Client: The target is the flagellar protein FliT from Marinagarivorans: MPLVCSSLVDVIRTRKAMQTAFEVGDWDGVKACDERLGRMLDAAFSDDNRDNTALVAELEKVLAMYARVVTYLPEATAQRWLCATQTP

The starting nanobody, numbered sequentially along its chain, is: QVQLQESGGGLVQAGGSLRLSCAASGRTDSSAPMGWFRQAPGKEREFVATVLWLGGYTVYADFVKGRFTLSRDNAKNMVYLQMNSLKPEDTAVYYCGAWKYDSDDSPGKPTRYWGQGTQVTVSS

Co-folded model of the target and the binder:
Amino acid sequence: MPLVCSSLVDVIRTRKAMQTAFEVGDWDGVKACDERLGRMLDAAFSDDNRDNTALVAELEKVLAMYARVVTYLPEATAQRWLCATQTP
Amino acid sequence: QVQLQESGGGLVQAGGSLRLSCAASGRTDSSAPMGWFRQAPGKEREFVATVLWLGGYTVYADFVKGRFTLSRDNAKNMVYLQMNSLKPEDTAVYYCGAWKYDSDDSPGKPTRYWGQGTQVTVSS
Repeated sequence: MPLVCSSLVDVIRTRKAMQTAFEVGDWDGVKACDERLGRMLDAAFSDDNRDNTALVAELEKVLAMYARVVTYLPEATAQRWLCATQTP
Repeated sequence: QVQLQESGGGLVQAGGSLRLSCAASGRTDSSAPMGWFRQAPGKEREFVATVLWLGGYTVYADFVKGRFTLSRDNAKNMVYLQMNSLKPEDTAVYYCGAWKYDSDDSPGKPTRYWGQGTQVTVSS
């Protein structure tokens, strides 16, 4: 049975989860997906078996989703996230 | 409308360093995703590095990890790519990209902007 590159599937699933969280206004869910996406993209680009063309296409969709999120993200929420590492 | 201007390219010997800069102007959100791609003659444009979010998480292509560092100055709407340990295969035109959702567009169809590119040439 041929295997689809699991690192790309993980990126796709997480992007779709972020989209779902965004659509219902779950900003904590969006943030959690953001943290996962960074790690999953890093893993996907390090995968020797990657389909590079498909991976770059998925990255473009991820960047498009972030552009949409940034447009609608409340400014107060964005500022809290920038300071999150300093908040006890 | 977003305009992107790359700078910092040039000719450098293998093992050398360059720092690319990208200035964004126009109607841009300083928190918008920005990144670097490159294109060598006769090849497809390929991903180099991007910053995803306000929190600054960066993603690097495998071939450049450990050698390049992407950083962002949101106050100045600038993104930088510090390139160290350059190799002849890094020779390419480097493009800065930005993704912006225009409120006049359909949801889910952000506008993608590219700069004119800056040439990096690494001689052996």

Consultant: All the structures and binding effects discussed here are computed predictions, not laboratory measurements.

Client: The first trial is L52S, in the binder's CDR2. What happens?

Consultant: Predicted affinity falls sharply. L52 rests against the target's L41 and Y66, whereas the serine variant cannot be placed on the target with confidence. A small polar side chain probably leaves this hydrophobic patch unfilled. The starting design remains the reference, the best so far and the base for each new mutation.

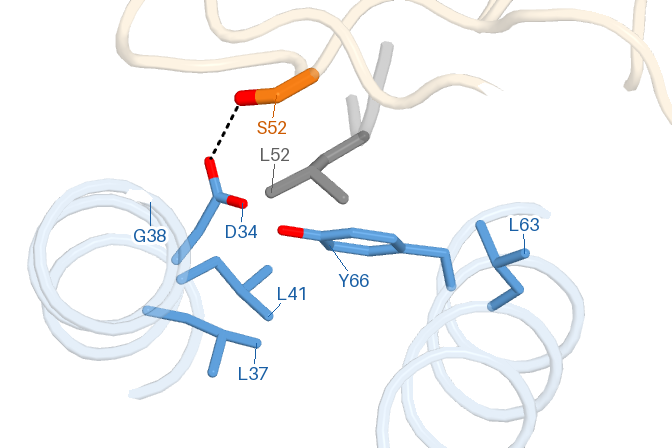
L52S, with the old side chain in gray, the new one in orange and target residues, including L41 and Y66, in blue. These views use one predicted model apiece and draw its polar contacts as dashes; the discussion ignores those that don't recur across predictions.

Client: What about P110V, in CDR3?

Consultant: It outperforms the reference in silico and is carried forward. Valine lies against the target's A64 and A67, just as proline does. The new contacts arise elsewhere: the binder's F47, T50 and D62 meet the target's V56, L59 and R50, respectively. Removing proline's backbone constraint may let the whole binder settle more closely.

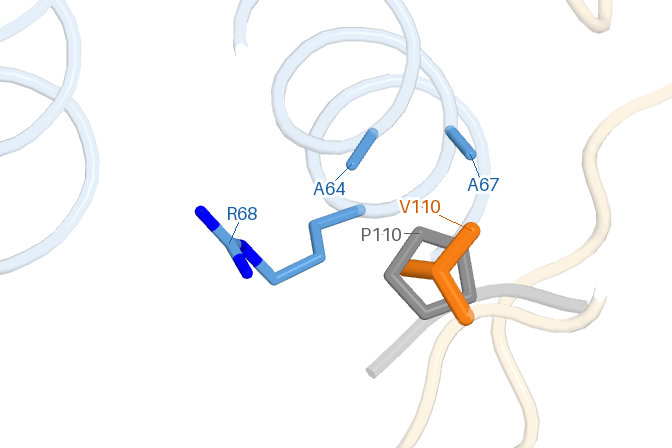
P110V beside the target's A64, A67 and R68.

Client: How does W99F, in the same loop, fare?

Consultant: The predicted effect is negative, so W99 stays. Either ring touches the target's L63, but the binder's F47 and T50 lose their contacts with the target's V56 and L59, although its S31 gains one with V70. The larger tryptophan may help set the angle at which the binder sits.

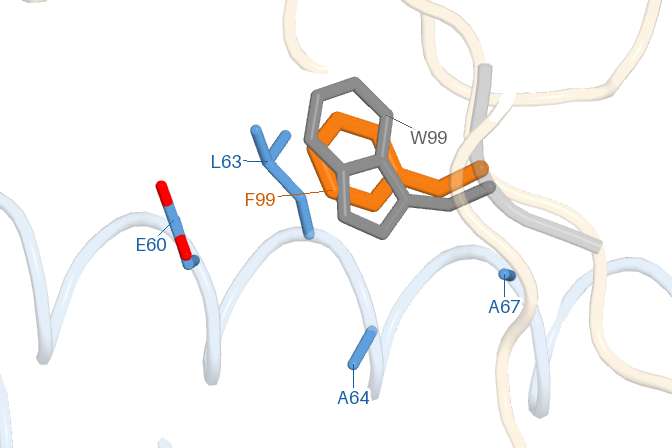
W99F with the target's E60, L63, A64 and A67.

Client: And its neighbour, K100Y?

Consultant: Predicted affinity is essentially unchanged, and the reference stands. Lysine and tyrosine both only graze the target's A67, which suggests a peripheral position. The binder's D62 loses its packing and salt bridge with the target's R50, at no evident net cost.

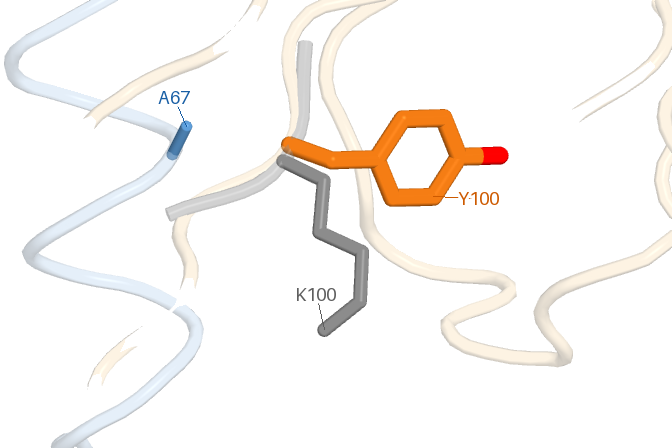
K100Y near the target's A67.

Client: What does S31A do in CDR1?

Consultant: The predicted effect is neutral, so it is not adopted. Both side chains merely brush the target's V70, and the serine hydroxyl seems to add little. Contacts from the binder's F47 and L54 to the target's V56 and L82 lapse without shifting the outcome.

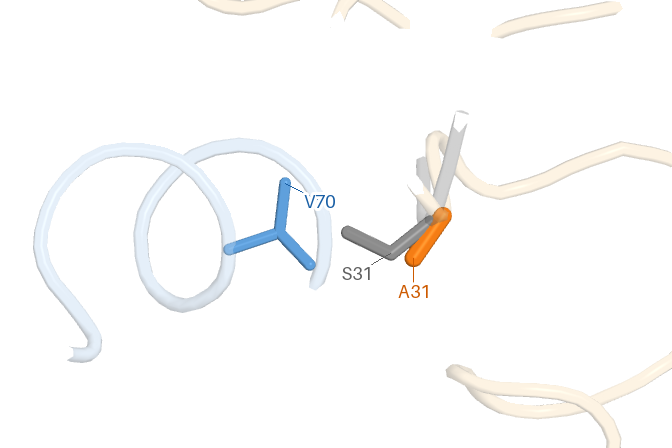
S31A next to the target's V70.

Client: Back in CDR3, what comes of R112Y?

Consultant: It is expected to reduce affinity and is dropped. R112 forms a salt bridge with the target's E60, while tyrosine hardly reaches that residue. The likely cost is the loss of a positive charge opposite the carboxylate.

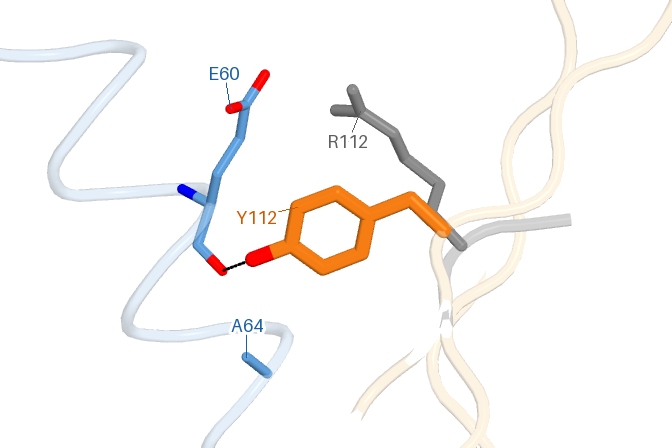
R112Y with the target's E60 and A64.

Client: And R112K at that position?

Consultant: It matches the reference in silico. Lysine preserves the salt bridge to the target's E60. Taken with the tyrosine trial, this suggests that the charge matters more than arginine's particular shape. With nothing gained, R112 stays.

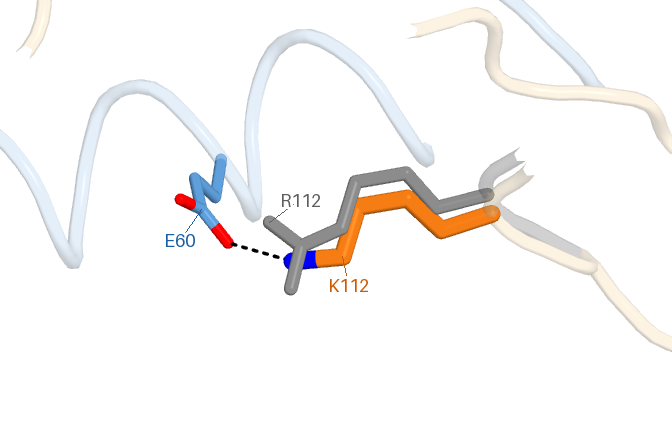
R112K opposite the target's E60.

Client: What follows from T58P, in CDR2?

Consultant: Predicted affinity holds steady, and the reference keeps T58. Threonine makes only glancing contact with the target's D42, and proline has no consistent partner. Apparently there is little to lose here, and the backbone tolerates the ring.

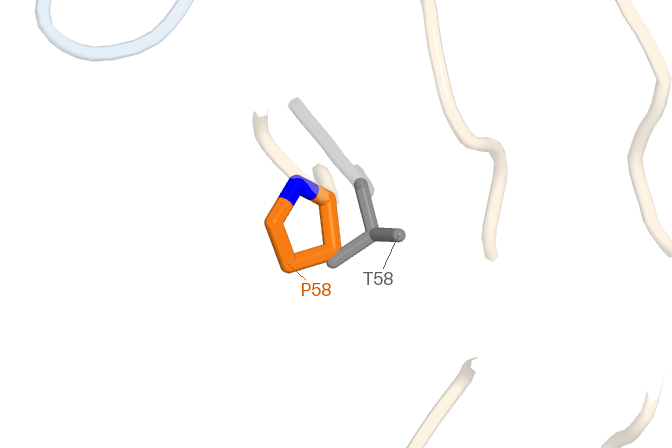
T58P, with no target residue near enough to be drawn.

Client: How does V110Q compare, in CDR3?

Consultant: It performs about as well in silico, so V110 remains. Glutamine gives up valine's contacts with the target's A64 and A67 and finds no lasting replacement, while the binder's S31 closes on the target's V70. The earlier gain may therefore owe more to removing proline than to valine's own packing.

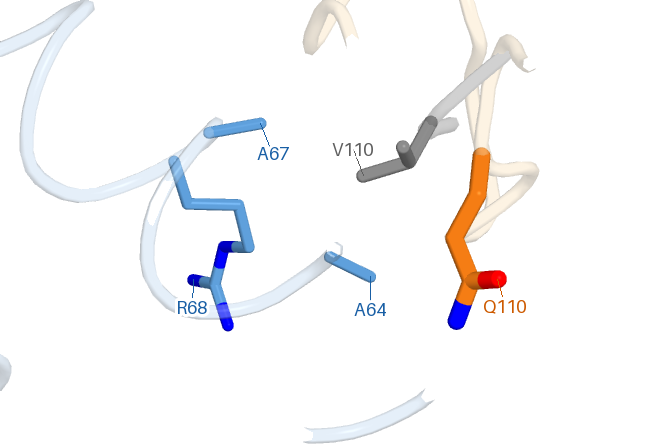
V110Q alongside the target's A64, A67 and R68.

Client: What is the result for T50L, in CDR2?

Consultant: It underperforms in silico and is set aside. Leucine touches the target's L59 and L63, as threonine does, but the binder's F47, L52 and L54 part from the target's V56, L41 and L82, respectively. Even on a hydrophobic surface, extra bulk may prop neighbouring residues away.

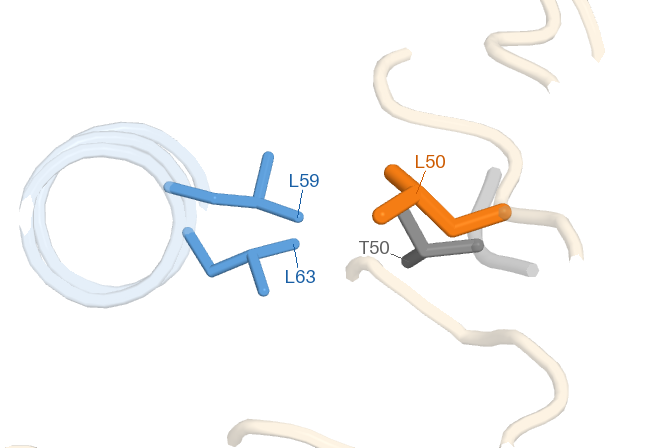
T50L against the target's L59 and L63.

Client: And Y57Q, further along CDR2?

Consultant: No clear change in affinity is predicted, and the reference stands. Tyrosine lies over the target's G38 and D42 and hydrogen bonds to D42. Glutamine instead bonds to the target's backbone at D34 and E35, while the binder's F47 and D62 lose their packing with V56 and R50. The gains and losses seem to cancel.

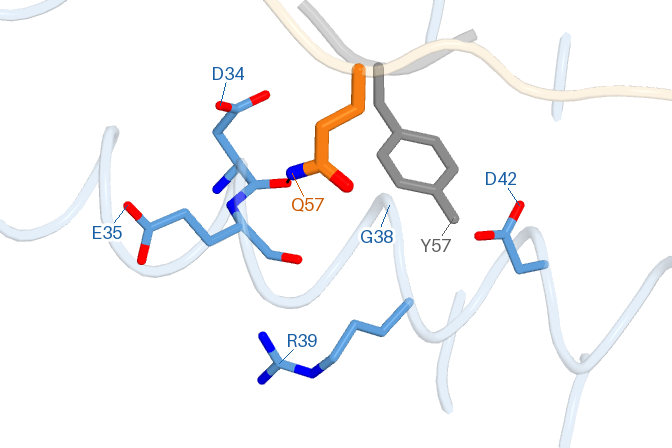
Y57Q among the target's D34, E35, G38 and D42.

Client: What about Y57H?

Consultant: Predicted affinity rises, and this becomes the reference. Histidine retains the packing against the target's G38 and D42 and the hydrogen bond to D42, then adds a bond to the G38 backbone. Glycine leaves a helix's backbone accessible, and a compact polar ring plausibly exploits that without sacrificing the existing contacts.

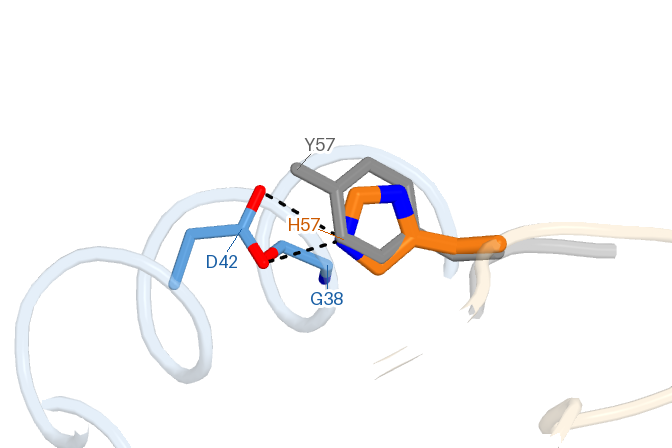
Y57H beside the target's G38 and D42.

Client: How does W53P, also in CDR2, turn out?

Consultant: The predicted effect is positive, so it joins P110V and Y57H in the reference. Tryptophan hydrogen bonds to the target's D34 and spreads across D34, Y66, V69, V70, L73 and W81. Proline keeps only Y66 and V70. However, the binder's L54 now reaches the target's D34 and Y66, and the backbone of its G55 bonds to D34. Proline may shape the loop, or simply clear space, so that its neighbours fit better.

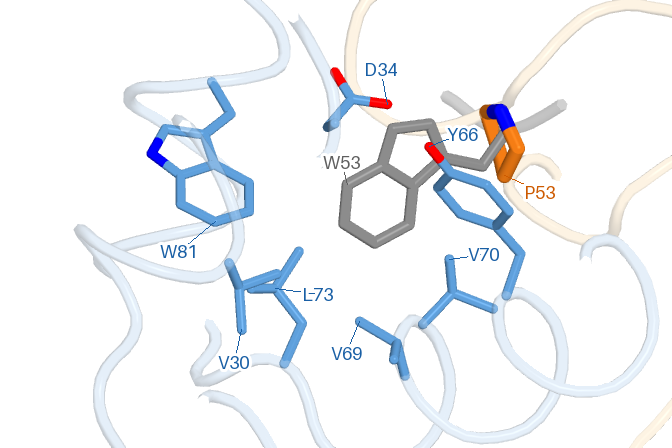
W53P with target residues including D34, Y66, V70 and W81.

Client: What does G55N do in that loop?

Consultant: It leaves predicted affinity about level and is not kept. Glycine already bonds to the target's D34 through its backbone. Asparagine rests against D34 and hydrogen bonds to it, including to its backbone, but these added contacts bring no evident benefit.

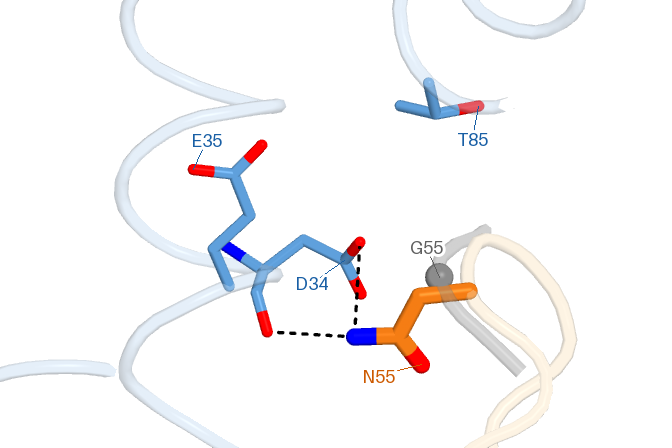
G55N near the target's D34, E35 and T85.

Client: And P33Y, in CDR1?

Consultant: Predicted affinity falls, so P33 is retained. Proline nestles against the target's L63, Y66 and A67, whereas tyrosine touches only L63. The long aromatic side chain probably cannot fit where the compact ring meets the helix.

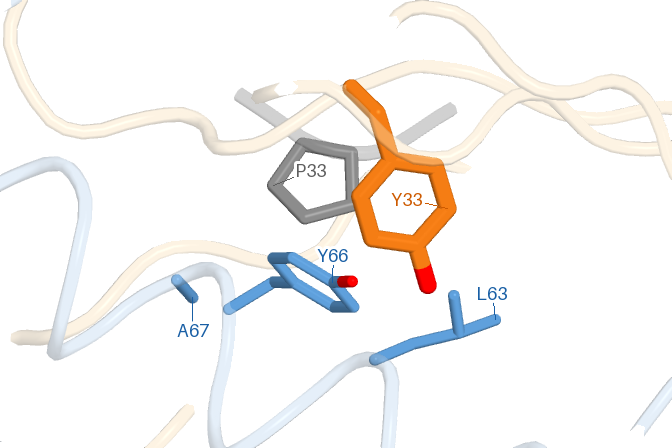
P33Y facing the target's L63, Y66 and A67.

Client: What happens with V110K, in CDR3?

Consultant: The predicted effect is neutral, and valine stays. Lysine lets go of the target's A64 and A67 and makes no stable contact, while the binder's W99 picks up A64. As with glutamine, this fits the idea that replacing proline is what counts here.

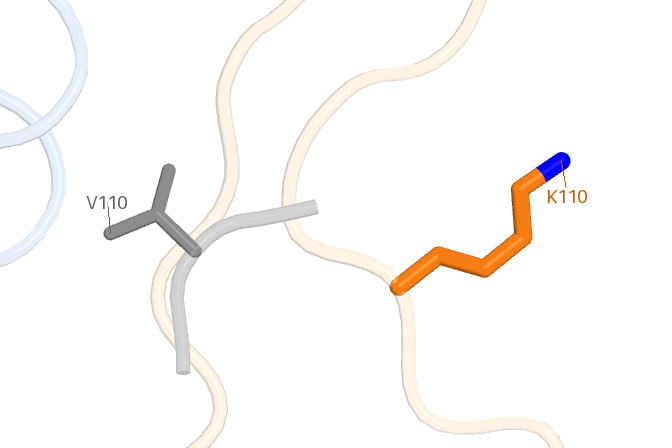
V110K, with the old binder overlaid on the new pose and no target residue close enough to draw.

Client: How about S31N, in CDR1?

Consultant: It is on a par with the reference in silico and is not taken up. Serine sits against the target's V70 in this reference, and asparagine only skims it. Together with the alanine trial, that suggests the contact contributes little.

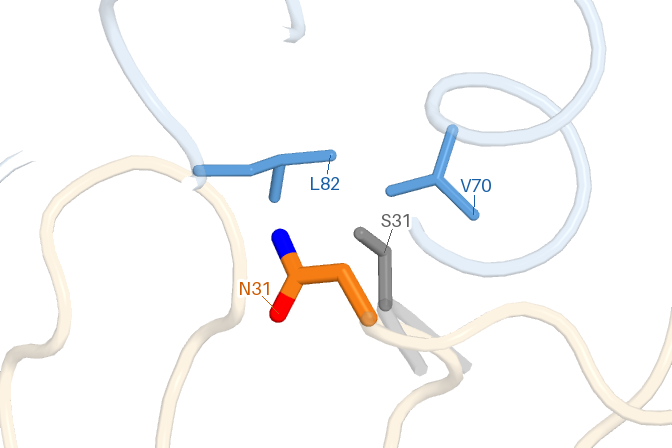
S31N with the target's V70 and L82.

Client: What is the effect of L54Q, in CDR2?

Consultant: This mutation is expected to reduce affinity, so L54 remains. Leucine presses against the target's D34, Y66 and W81, and its backbone hydrogen bonds to T85. Glutamine holds none of these steadily, and the bond from the binder's G55 to the target's D34 also disappears. A polar amide seems poorly suited to anchoring the loop against those aromatic rings.

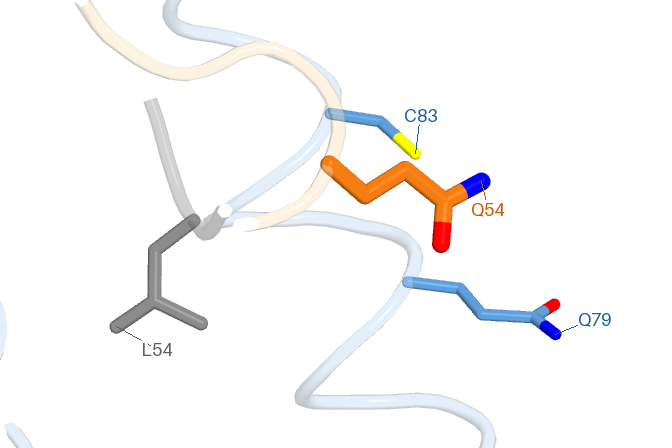
L54Q, with the old binder overlaid on the new pose, near the target's Q79 and C83.

Client: And L52V, in the same loop?

Consultant: It underperforms the reference in silico and is discarded. Leucine spans the target's L41 and Y66, but the shorter valine reaches only Y66. Read with the serine trial, this suggests the position needs reach as well as hydrophobicity.

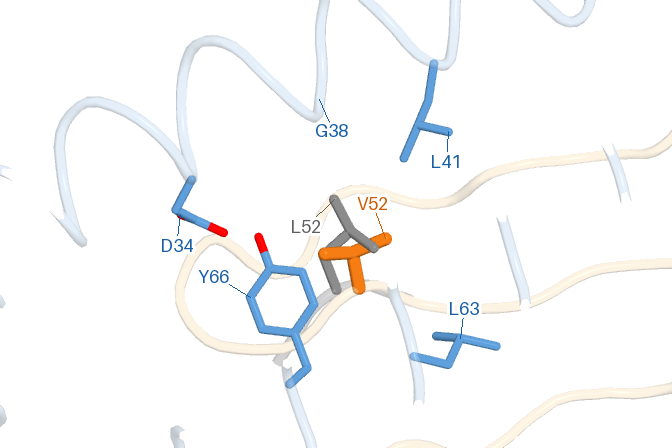
L52V among target residues including L41, L63 and Y66.

Client: Which design is best overall?

Consultant: The one carrying W53P, Y57H and P110V, which far outperforms the start in silico and has a confidently predicted interface: QVQLQESGGGLVQAGGSLRLSCAASGRTDSSAPMGWFRQAPGKEREFVATVLPLGGHTVYADFVKGRFTLSRDNAKNMVYLQMNSLKPEDTAVYYCGAWKYDSDDSPGKVTRYWGQGTQVTVSS

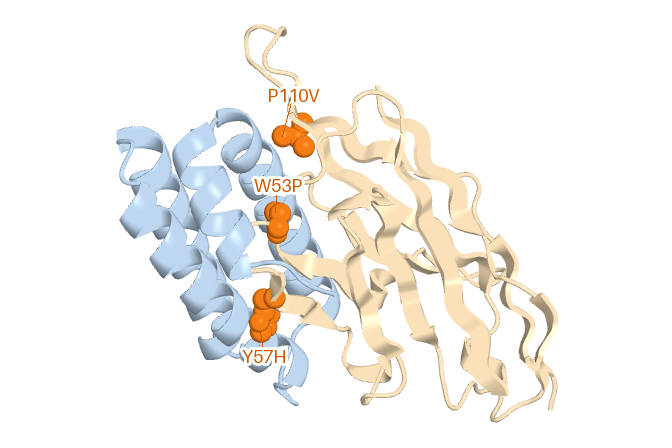
The whole final complex, with the target in pale blue, the binder in pale orange and the side chains that differ from the start as orange spheres.

Client: So what does this target want from a binder?

Consultant: The predictions favor closely fitted, largely hydrophobic cover over the target's helices, especially L41, L59, L63 and Y66. On the binder, that means leucines at 52 and 54, tryptophan at 99, and compact residues such as P33 and T50. The binder's F47, V59 and Y101 extend the modelled interface, though no trial probes them.

Around that core, the predictions favor proline at binder position 53, histidine at 57 to engage the target's G38 and D42, and a positive charge at 112 opposite the target's E60. At binder position 110, valine is preferred to proline, with glutamine and lysine doing about as well as valine. Positions 31, 55, 58 and 100 are indifferent to the mutations tried.

The changes to avoid, on these predictions, are shortening 52, making 52 or 54 polar, adding bulk at 33 or 50, shrinking the ring at 99 and removing the charge at 112.